The target is an HPt domain-containing protein from Chloroflexota.

Target sequence: MTQSYADKDSTTLPIWDRAAALRRLDGDEALLSELMDMLLNQIEEGIAHFAEAIERGDARGVEQTAHSLKGASASLGAERFRQCAFHLEQIGRSGDLSDAANALAKLREEAHLLRQAFRS

Starting nanobody, numbered sequentially: QVQLVESGGGLVQAGGSLRLSCAASGFTGRILTMAWYRQAPGKEREWVAAILARRGLARYADSVKGRFTISRDNAKNTVYLQMNSLKPEDTAVYYCNVIEWDDDGALERYWGQGTQVTVSA

In silico complex, binder last:
Amino acid sequence: MTQSYADKDSTTLPIWDRAAALRRLDGDEALLSELMDMLLNQIEEGIAHFAEAIERGDARGVEQTAHSLKGASASLGAERFRQCAFHLEQIGRSGDLSDAANALAKLREEAHLLRQAFRS
Amino acid sequence: QVQLVESGGGLVQAGGSLRLSCAASGFTGRILTMAWYRQAPGKEREWVAAILARRGLARYADSVKGRFTISRDNAKNTVYLQMNSLKPEDTAVYYCNVIEWDDDGALERYWGQGTQVTVSA
Repeated sequence: MTQSYADKDSTTLPIWDRAAALRRLDGDEALLSELMDMLLNQIEEGIAHFAEAIERGDARGVEQTAHSLKGASASLGAERFRQCAFHLEQIGRSGDLSDAANALAKLREEAHLLRQAFRS
Repeated sequence: QVQLVESGGGLVQAGGSLRLSCAASGFTGRILTMAWYRQAPGKEREWVAAILARRGLARYADSVKGRFTISRDNAKNTVYLQMNSLKPEDTAVYYCNVIEWDDDGALERYWGQGTQVTVSA
């Protein structure tokens, strides 16, 4: 049985560090809400792009998509997701996509958890 | 190259009005919000007002609510601050601020050089 990503993160990092994100935005809660909606939409589009790139063996496409999501998630307090995006970036940079499907599955689960944390 | 150019500052008597403008150019990504901050001598820079670029939602610091109005020109990436019923405590350098998602997916914050507003008693 594959261990859930929630179990992995219960030891060190929150699913979403809302306080850190809000501090970077000088306390503007309306802006934070809009940016999180945009991030979550970008993540869903990115997941589709990853699936297509992996299917075609397009390592450069995997790297570029991951790089974009890494930057956006770092900005908004989503360090667990950022780490998943970074892992896919490294896979794409290496040119060897053998582990890409498994890394994408982990990223999808973390994206789901992030969406739940934002909606709660 | 990103540029923010503020204008409209000056000297005005208490009770008077000024309108500040900030023209934003050179962005390669998506502008998310445009805002005004101010800094009085010896004080930290403080947030005054902000407007979400797409939805037009405006927000204000309590100290300026009802006196200041932020607005933007959708076609020109220009934000305005209409300042009415000005008080000596509004004296400060006013800075334009923009937040952008750039082409690399990063959240970037940019500042103008500021425009002086001086309100005399």

None of these binders has been made or assayed, and every structure and binding effect is computed.

## Variant 1

With p.Arg59Asn, p.Ile99Met and p.Asp104Thr in the nanobody, the modelled interaction gets weaker. Arg59 lay against target Ala30, Asp104 against target His67, and Ile99 grazed target Leu25 and Leu31. The variant has no reliable pose to show which swap matters, and the starting design stays.

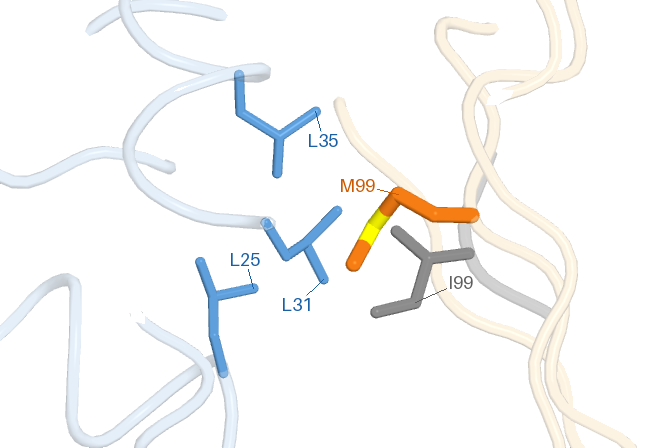
The p.Ile99Met swap near target Leu25, Leu31 and Leu35, with the old side chain gray, the new one orange and target residues blue. The close-ups each come from a single predicted structure, whose polar contacts are dashed; some don't hold up in repeat predictions, and the text doesn't count them.

## Variant 2

Together, p.Leu32Thr and p.Gly105Asn are expected to enhance affinity. In CDR3, Asn105 keeps glycine's backbone hydrogen bond to target Ala72 and adds hydrogen bonds to target Gln42 and Ser68. These plausibly outweigh two losses: the smaller Thr32 in CDR1 gives up target Met38, and Leu107 its backbone bond to target Ser75. Both swaps carry forward.

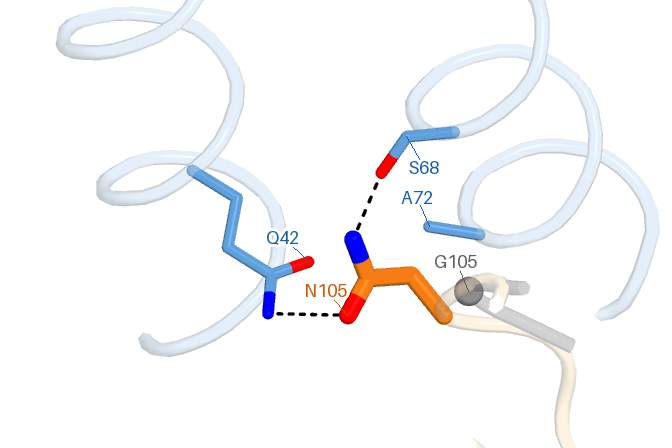
The p.Gly105Asn swap with target Gln42, Ser68 and Ala72.

## Variant 3

The pair p.Arg54Tyr and p.Arg59Tyr makes the modelled interaction much weaker. These CDR2 arginines formed salt bridges with target Glu34 and Asp28, respectively. Neutral tyrosine cannot replace that charge pairing, which may be why no dependable pose emerges. Both arginines stay.

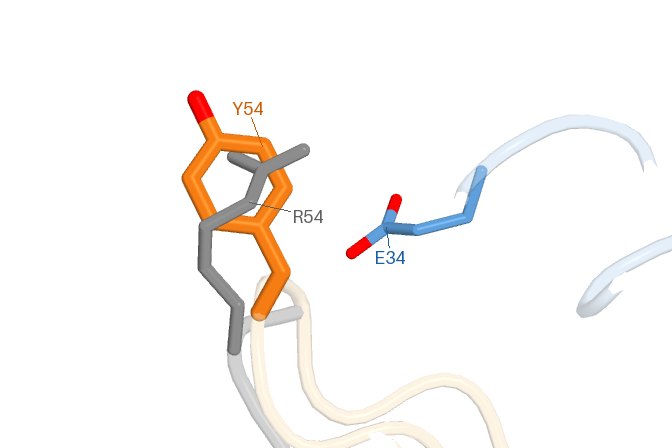
The p.Arg54Tyr swap near target Glu34, overlaid on the earlier design's pose.

## Variant 4

Alone, p.Ala106Val is expected to reduce affinity. Alanine brushed target Gly71 and Ala72; valine only brushes target Gly71 and Ser75. Leu107 regains its backbone bond, but the binder's Tyr37 and Trp101 lose packing on target Asp26 and Leu39, suggesting an unhelpful shift. The swap is dropped.

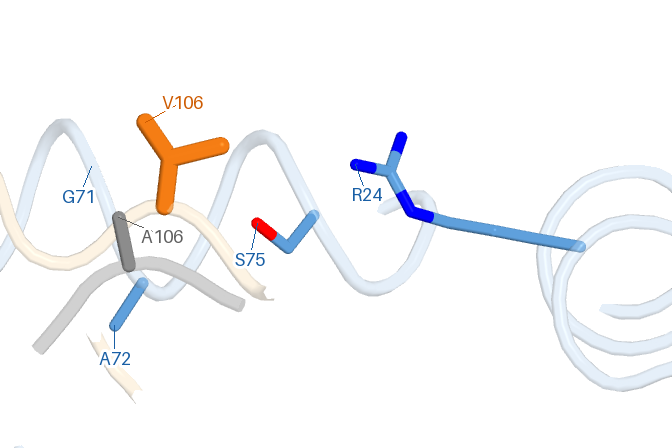
The p.Ala106Val swap with target Arg24, Gly71, Ala72 and Ser75.

## Variant 5

The modelled interaction weakens with p.Leu57Val, p.Asp104Leu and p.Leu107Ile. Ile107 still meets target Ser75 and Leu76 but trades target Leu35 for Ala72, perhaps a poorer hydrophobic fit. Positions 57 and 104 lose some already faint contact. None is kept.

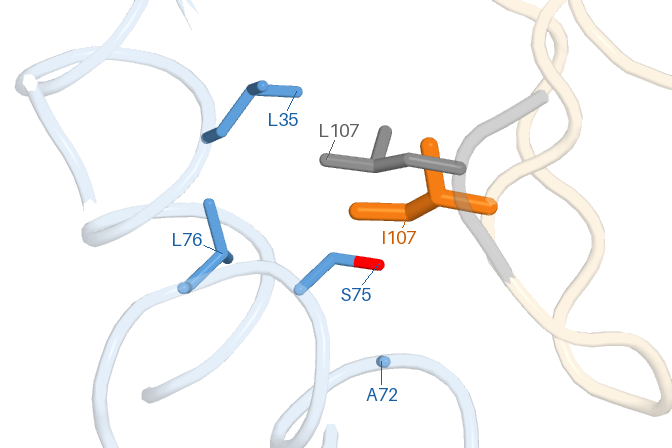
The p.Leu107Ile swap with target Leu35, Ala72, Ser75 and Leu76.

## Variant 6

Combining p.Leu52Gln and p.Arg109Phe is expected to reduce affinity sharply. Leu52 rested on target Leu31 and Glu34, while Arg109 paired with target Asp26 and bonded to the backbone of target Arg24. Losing either the nonpolar surface or the charge could explain why the pose becomes uncertain. Both swaps are discarded.

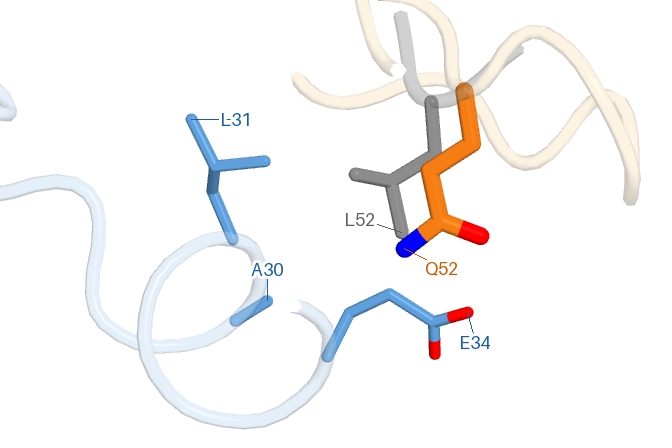
The p.Leu52Gln swap near target Ala30, Leu31 and Glu34.

## Variant 7

With p.Arg54Tyr, p.Asp104Thr and p.Asn105Ile, the modelled interaction is far weaker. No credible pose remains. Tyrosine removes the charge facing target Glu34, and isoleucine cannot make asparagine's side-chain bonds to target Gln42 and Ser68; Asp104 had only light contacts. Variant 2 remains the best design so far.

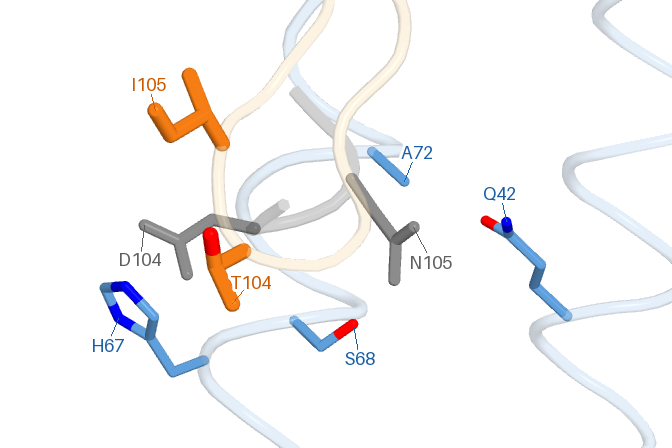
The p.Asn105Ile and p.Asp104Thr swaps near target Gln42, His67, Ser68 and Ala72, overlaid on the earlier design's pose.

## Variant 8

The swaps p.Thr32Val, p.Arg55Lys and p.Ala106Val strengthen the modelled interaction. Valine, shaped like threonine but nonpolar, holds target Leu35 and recovers target Met38. Lys55 keeps the salt bridge to target Glu34 and also packs against it, and Val106 settles on target Gly71. Since p.Ala106Val lost ground alone, the gain probably comes from its companions or the combination. All three carry forward.

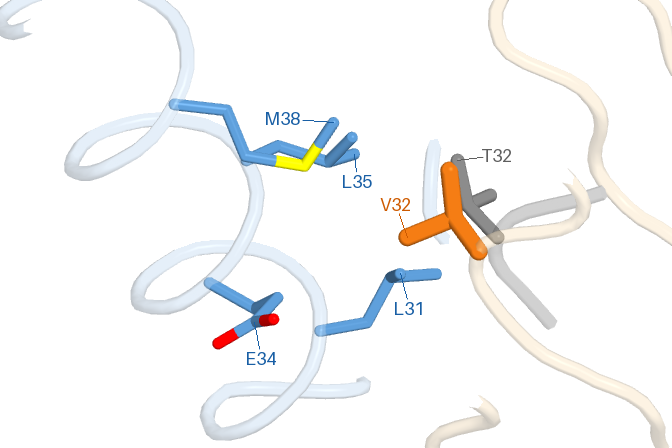
The p.Thr32Val swap with target Leu31, Glu34, Leu35 and Met38.

## Variant 9

A large drop in affinity is expected from p.Arg54Asn with p.Trp101Leu. Trp101 covered target Leu35, Met38, Ala72 and Leu76 and bonded to target Gln42. Leucine may fill too little of that patch, and Asn54 has no charge for target Glu34. The pose is unresolved, and neither swap is kept.

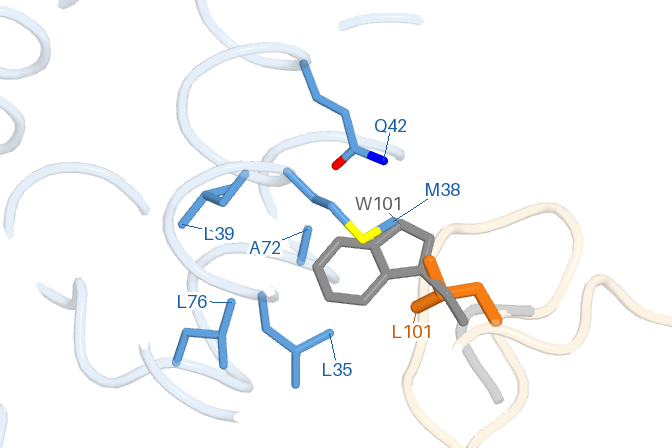
The p.Trp101Leu swap near target Leu35, Met38, Leu39, Gln42, Ala72 and Leu76.

## Variant 10

The modelled interaction gets stronger with p.Thr33Gln, p.Ala58Thr and p.Ile99Tyr. Tyrosine's ring lies against target Leu25 and Leu31, which isoleucine hardly reached. The longer Gln33 keeps target Leu31 and adds a hydrogen bond to target Asp28, while position 58 stays out of contact. Better reach plausibly offsets contacts lost by the binder's Tyr37, Leu107 and Arg109. This becomes the best design so far.

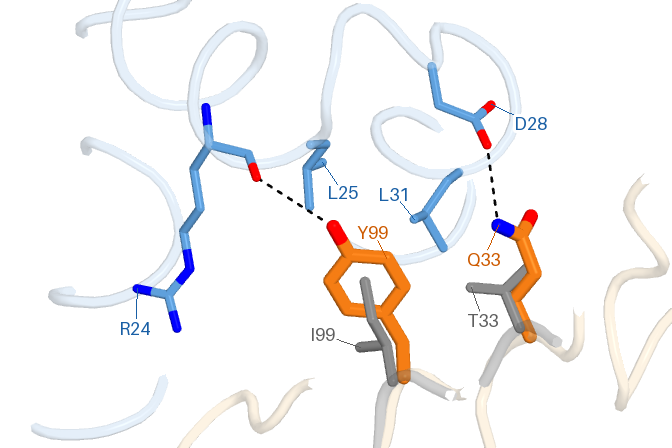
The p.Ile99Tyr and p.Thr33Gln swaps with target Arg24, Leu25, Asp28 and Leu31.

## Variant 11

Introducing p.Trp101Phe and p.Glu108Gln is expected to enhance affinity. The smaller ring retains target Leu35, Met38 and Ala72 but releases Gln42 and Leu76; position 108 makes no lasting contact either way. Asp104 gains a hydrogen bond to target His67, so CDR3 may sit better, although other contacts fade. Both swaps stay.

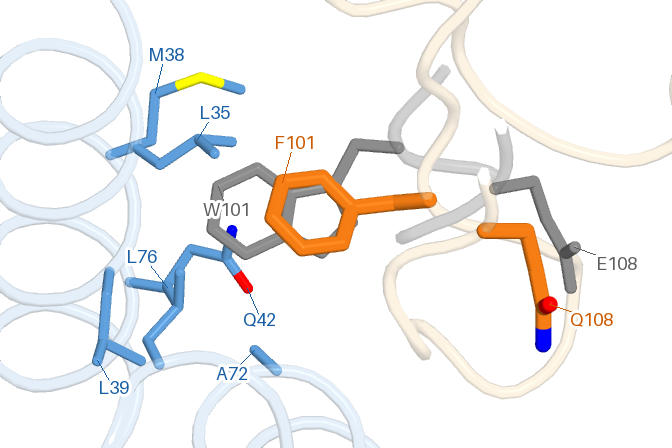
The p.Trp101Phe and p.Glu108Gln swaps, with target Leu35, Met38, Leu39, Gln42, Ala72 and Leu76.

## Variant 12

The pair p.Val32Ile and p.Asn105Ser weakens the modelled interaction. Ile32 meets the same target residues as valine. Ser105 still bonds to target Ser68 and Ala72 but loses target Gln42, suggesting that serine is too short to span this polar site. Neither is kept.

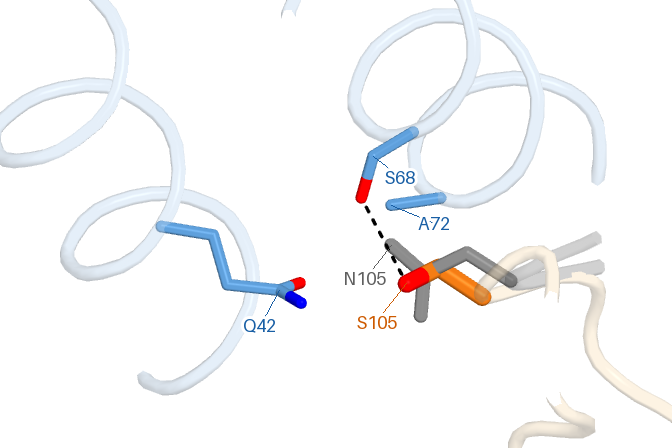
The p.Asn105Ser swap with target Gln42, Ser68 and Ala72.

## Variant 13

Affinity is expected to fall steeply with p.Arg59Leu and p.Asn105Leu. Leu59 loses the salt bridge to target Asp28. Leu105 lies against target Gln42 and Ser68 and keeps the backbone bond to target Ala72, but cannot hydrogen-bond through its side chain. Packing seems a poor substitute for polar pairing, and both swaps are dropped.

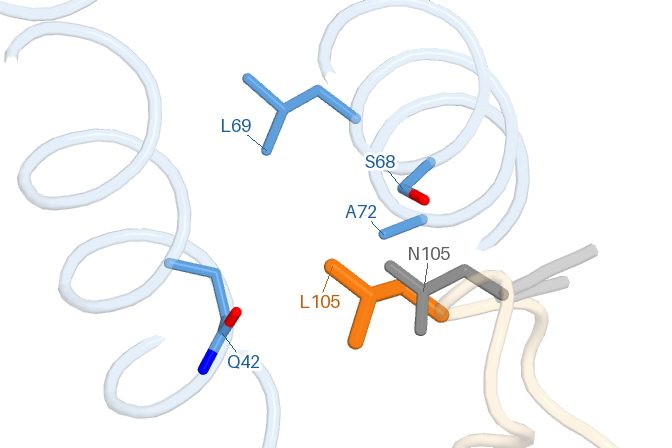
The p.Asn105Leu swap with target Gln42, Ser68, Leu69 and Ala72.

## Variant 14

With p.Lys55Arg and p.Arg109Lys, the modelled interaction is essentially unchanged. Both positions keep their salt bridges, to target Glu34 and Asp26 respectively, and Lys109 adds a bond to the backbone of target Arg24, while Val32 loses its packing. Charge may matter more than which basic residue supplies it. Variant 11 remains the best design so far.

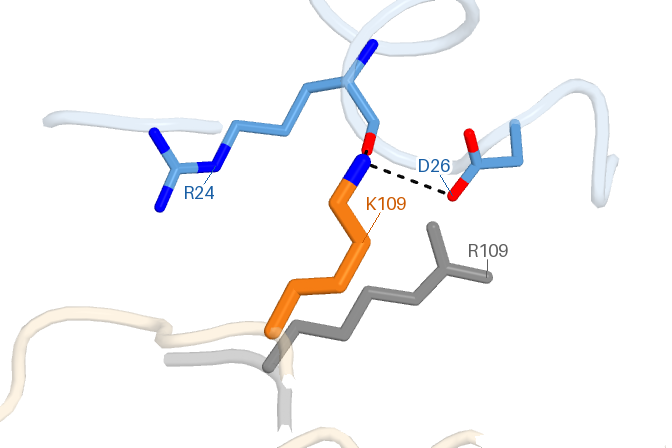
The p.Arg109Lys swap with target Arg24 and Asp26.

## Variant 15

Together, p.Arg30Ser, p.Asn105Val and p.Leu107Tyr greatly weaken the modelled interaction. Val105 loses all of asparagine's contacts, even the backbone bond, a likely major cost. Ser30 gives up light contact with target Met38 and Gln42, and Tyr107 trades target Leu35 and a backbone bond to Arg24 for Leu25 and Leu76. None carries forward.

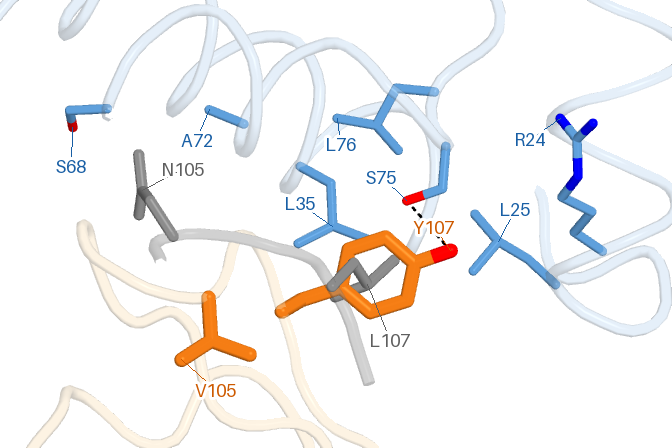
The p.Leu107Tyr and p.Asn105Val swaps with target Arg24, Leu25, Leu35, Ser68, Ala72, Ser75 and Leu76.

## Variant 16

By itself, p.Arg109Gln is expected to reduce affinity. The salt bridge to target Asp26 becomes an ordinary hydrogen bond, with no other contact changing. Positive charge therefore appears to matter here, consistent with lysine being tolerated. Arg109 stays.

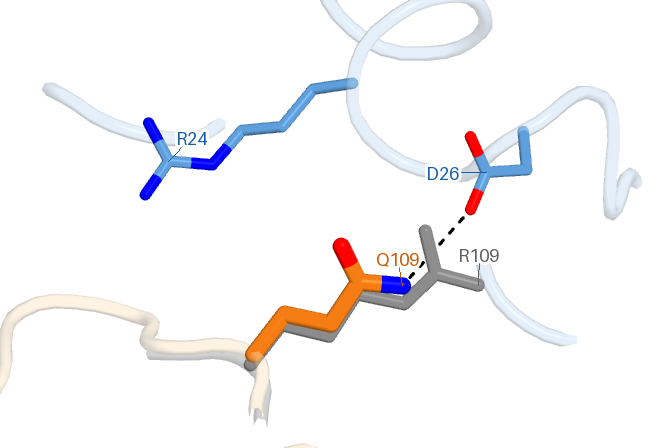
The p.Arg109Gln swap with target Arg24 and Asp26.

## Variant 17

Little change in affinity is expected from p.Gln33Glu with p.Val106Glu. The glutamates preserve packing on target Leu31 and Gly71, respectively. Glu33 brings a like charge close to target Asp28, and the contacts do not explain why this carries no net cost. Neither is adopted.

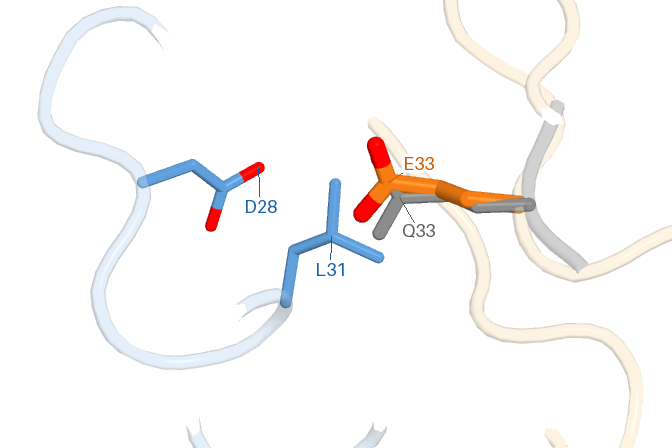
The p.Gln33Glu swap with target Asp28 and Leu31.

## Variant 18

With p.Glu100Ser alone, the modelled interaction gets stronger. Neither side chain makes lasting contact with the target. Leu52 and Asp104 gain packing on target Leu31 and His67 while Phe101 and Leu107 lose some, so the contacts leave the gain unexplained. The swap is kept.

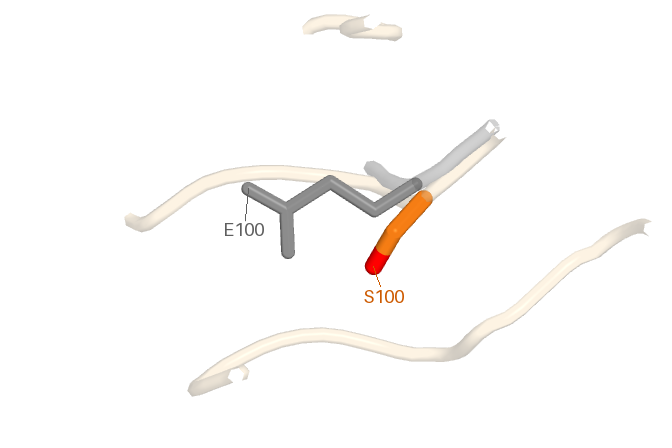
The p.Glu100Ser swap, with no target residue close enough to be drawn.

## What the predictions favor

Variant 18 is the best design overall, with a confident pose and a modelled interaction far stronger than at the start.

Final sequence: QVQLVESGGGLVQAGGSLRLSCAASGFTGRIVQMAWYRQAPGKEREWVAAILARKGLTRYADSVKGRFTISRDNAKNTVYLQMNSLKPEDTAVYYCNVYSFDDDNVLQRYWGQGTQVTVSA

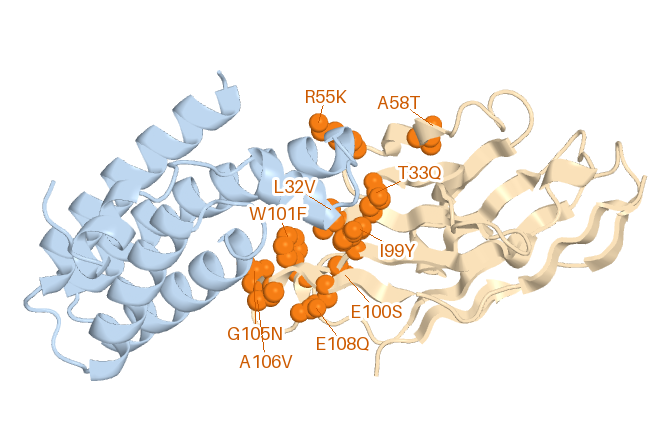
The final complex, with the target pale blue, the binder pale orange and side chains that differ from the start as orange spheres.

The predictions favor positive charges facing the target's acidic residues: binder Arg109 at Asp26, Arg59 at Asp28, Arg54 at Glu34, and Lys55 at Glu34 and Asp37. Over the target's Leu25, Leu31, Leu35 and Met38, they favor nonpolar surface from Val32, Leu52 and Leu107 and aromatic rings at 99 and 101. Binder position 105 suits asparagine, which links target Gln42 and Ser68 while its backbone holds target Ala72. Gln33 and Asp104 add hydrogen bonds to target Asp28 and His67.

They disfavor neutral replacements at binder positions 54, 59 and 109, and short or nonpolar replacements for Asn105. Of these, only the charge at 109 was examined alone; the rest is inferred from combined swaps.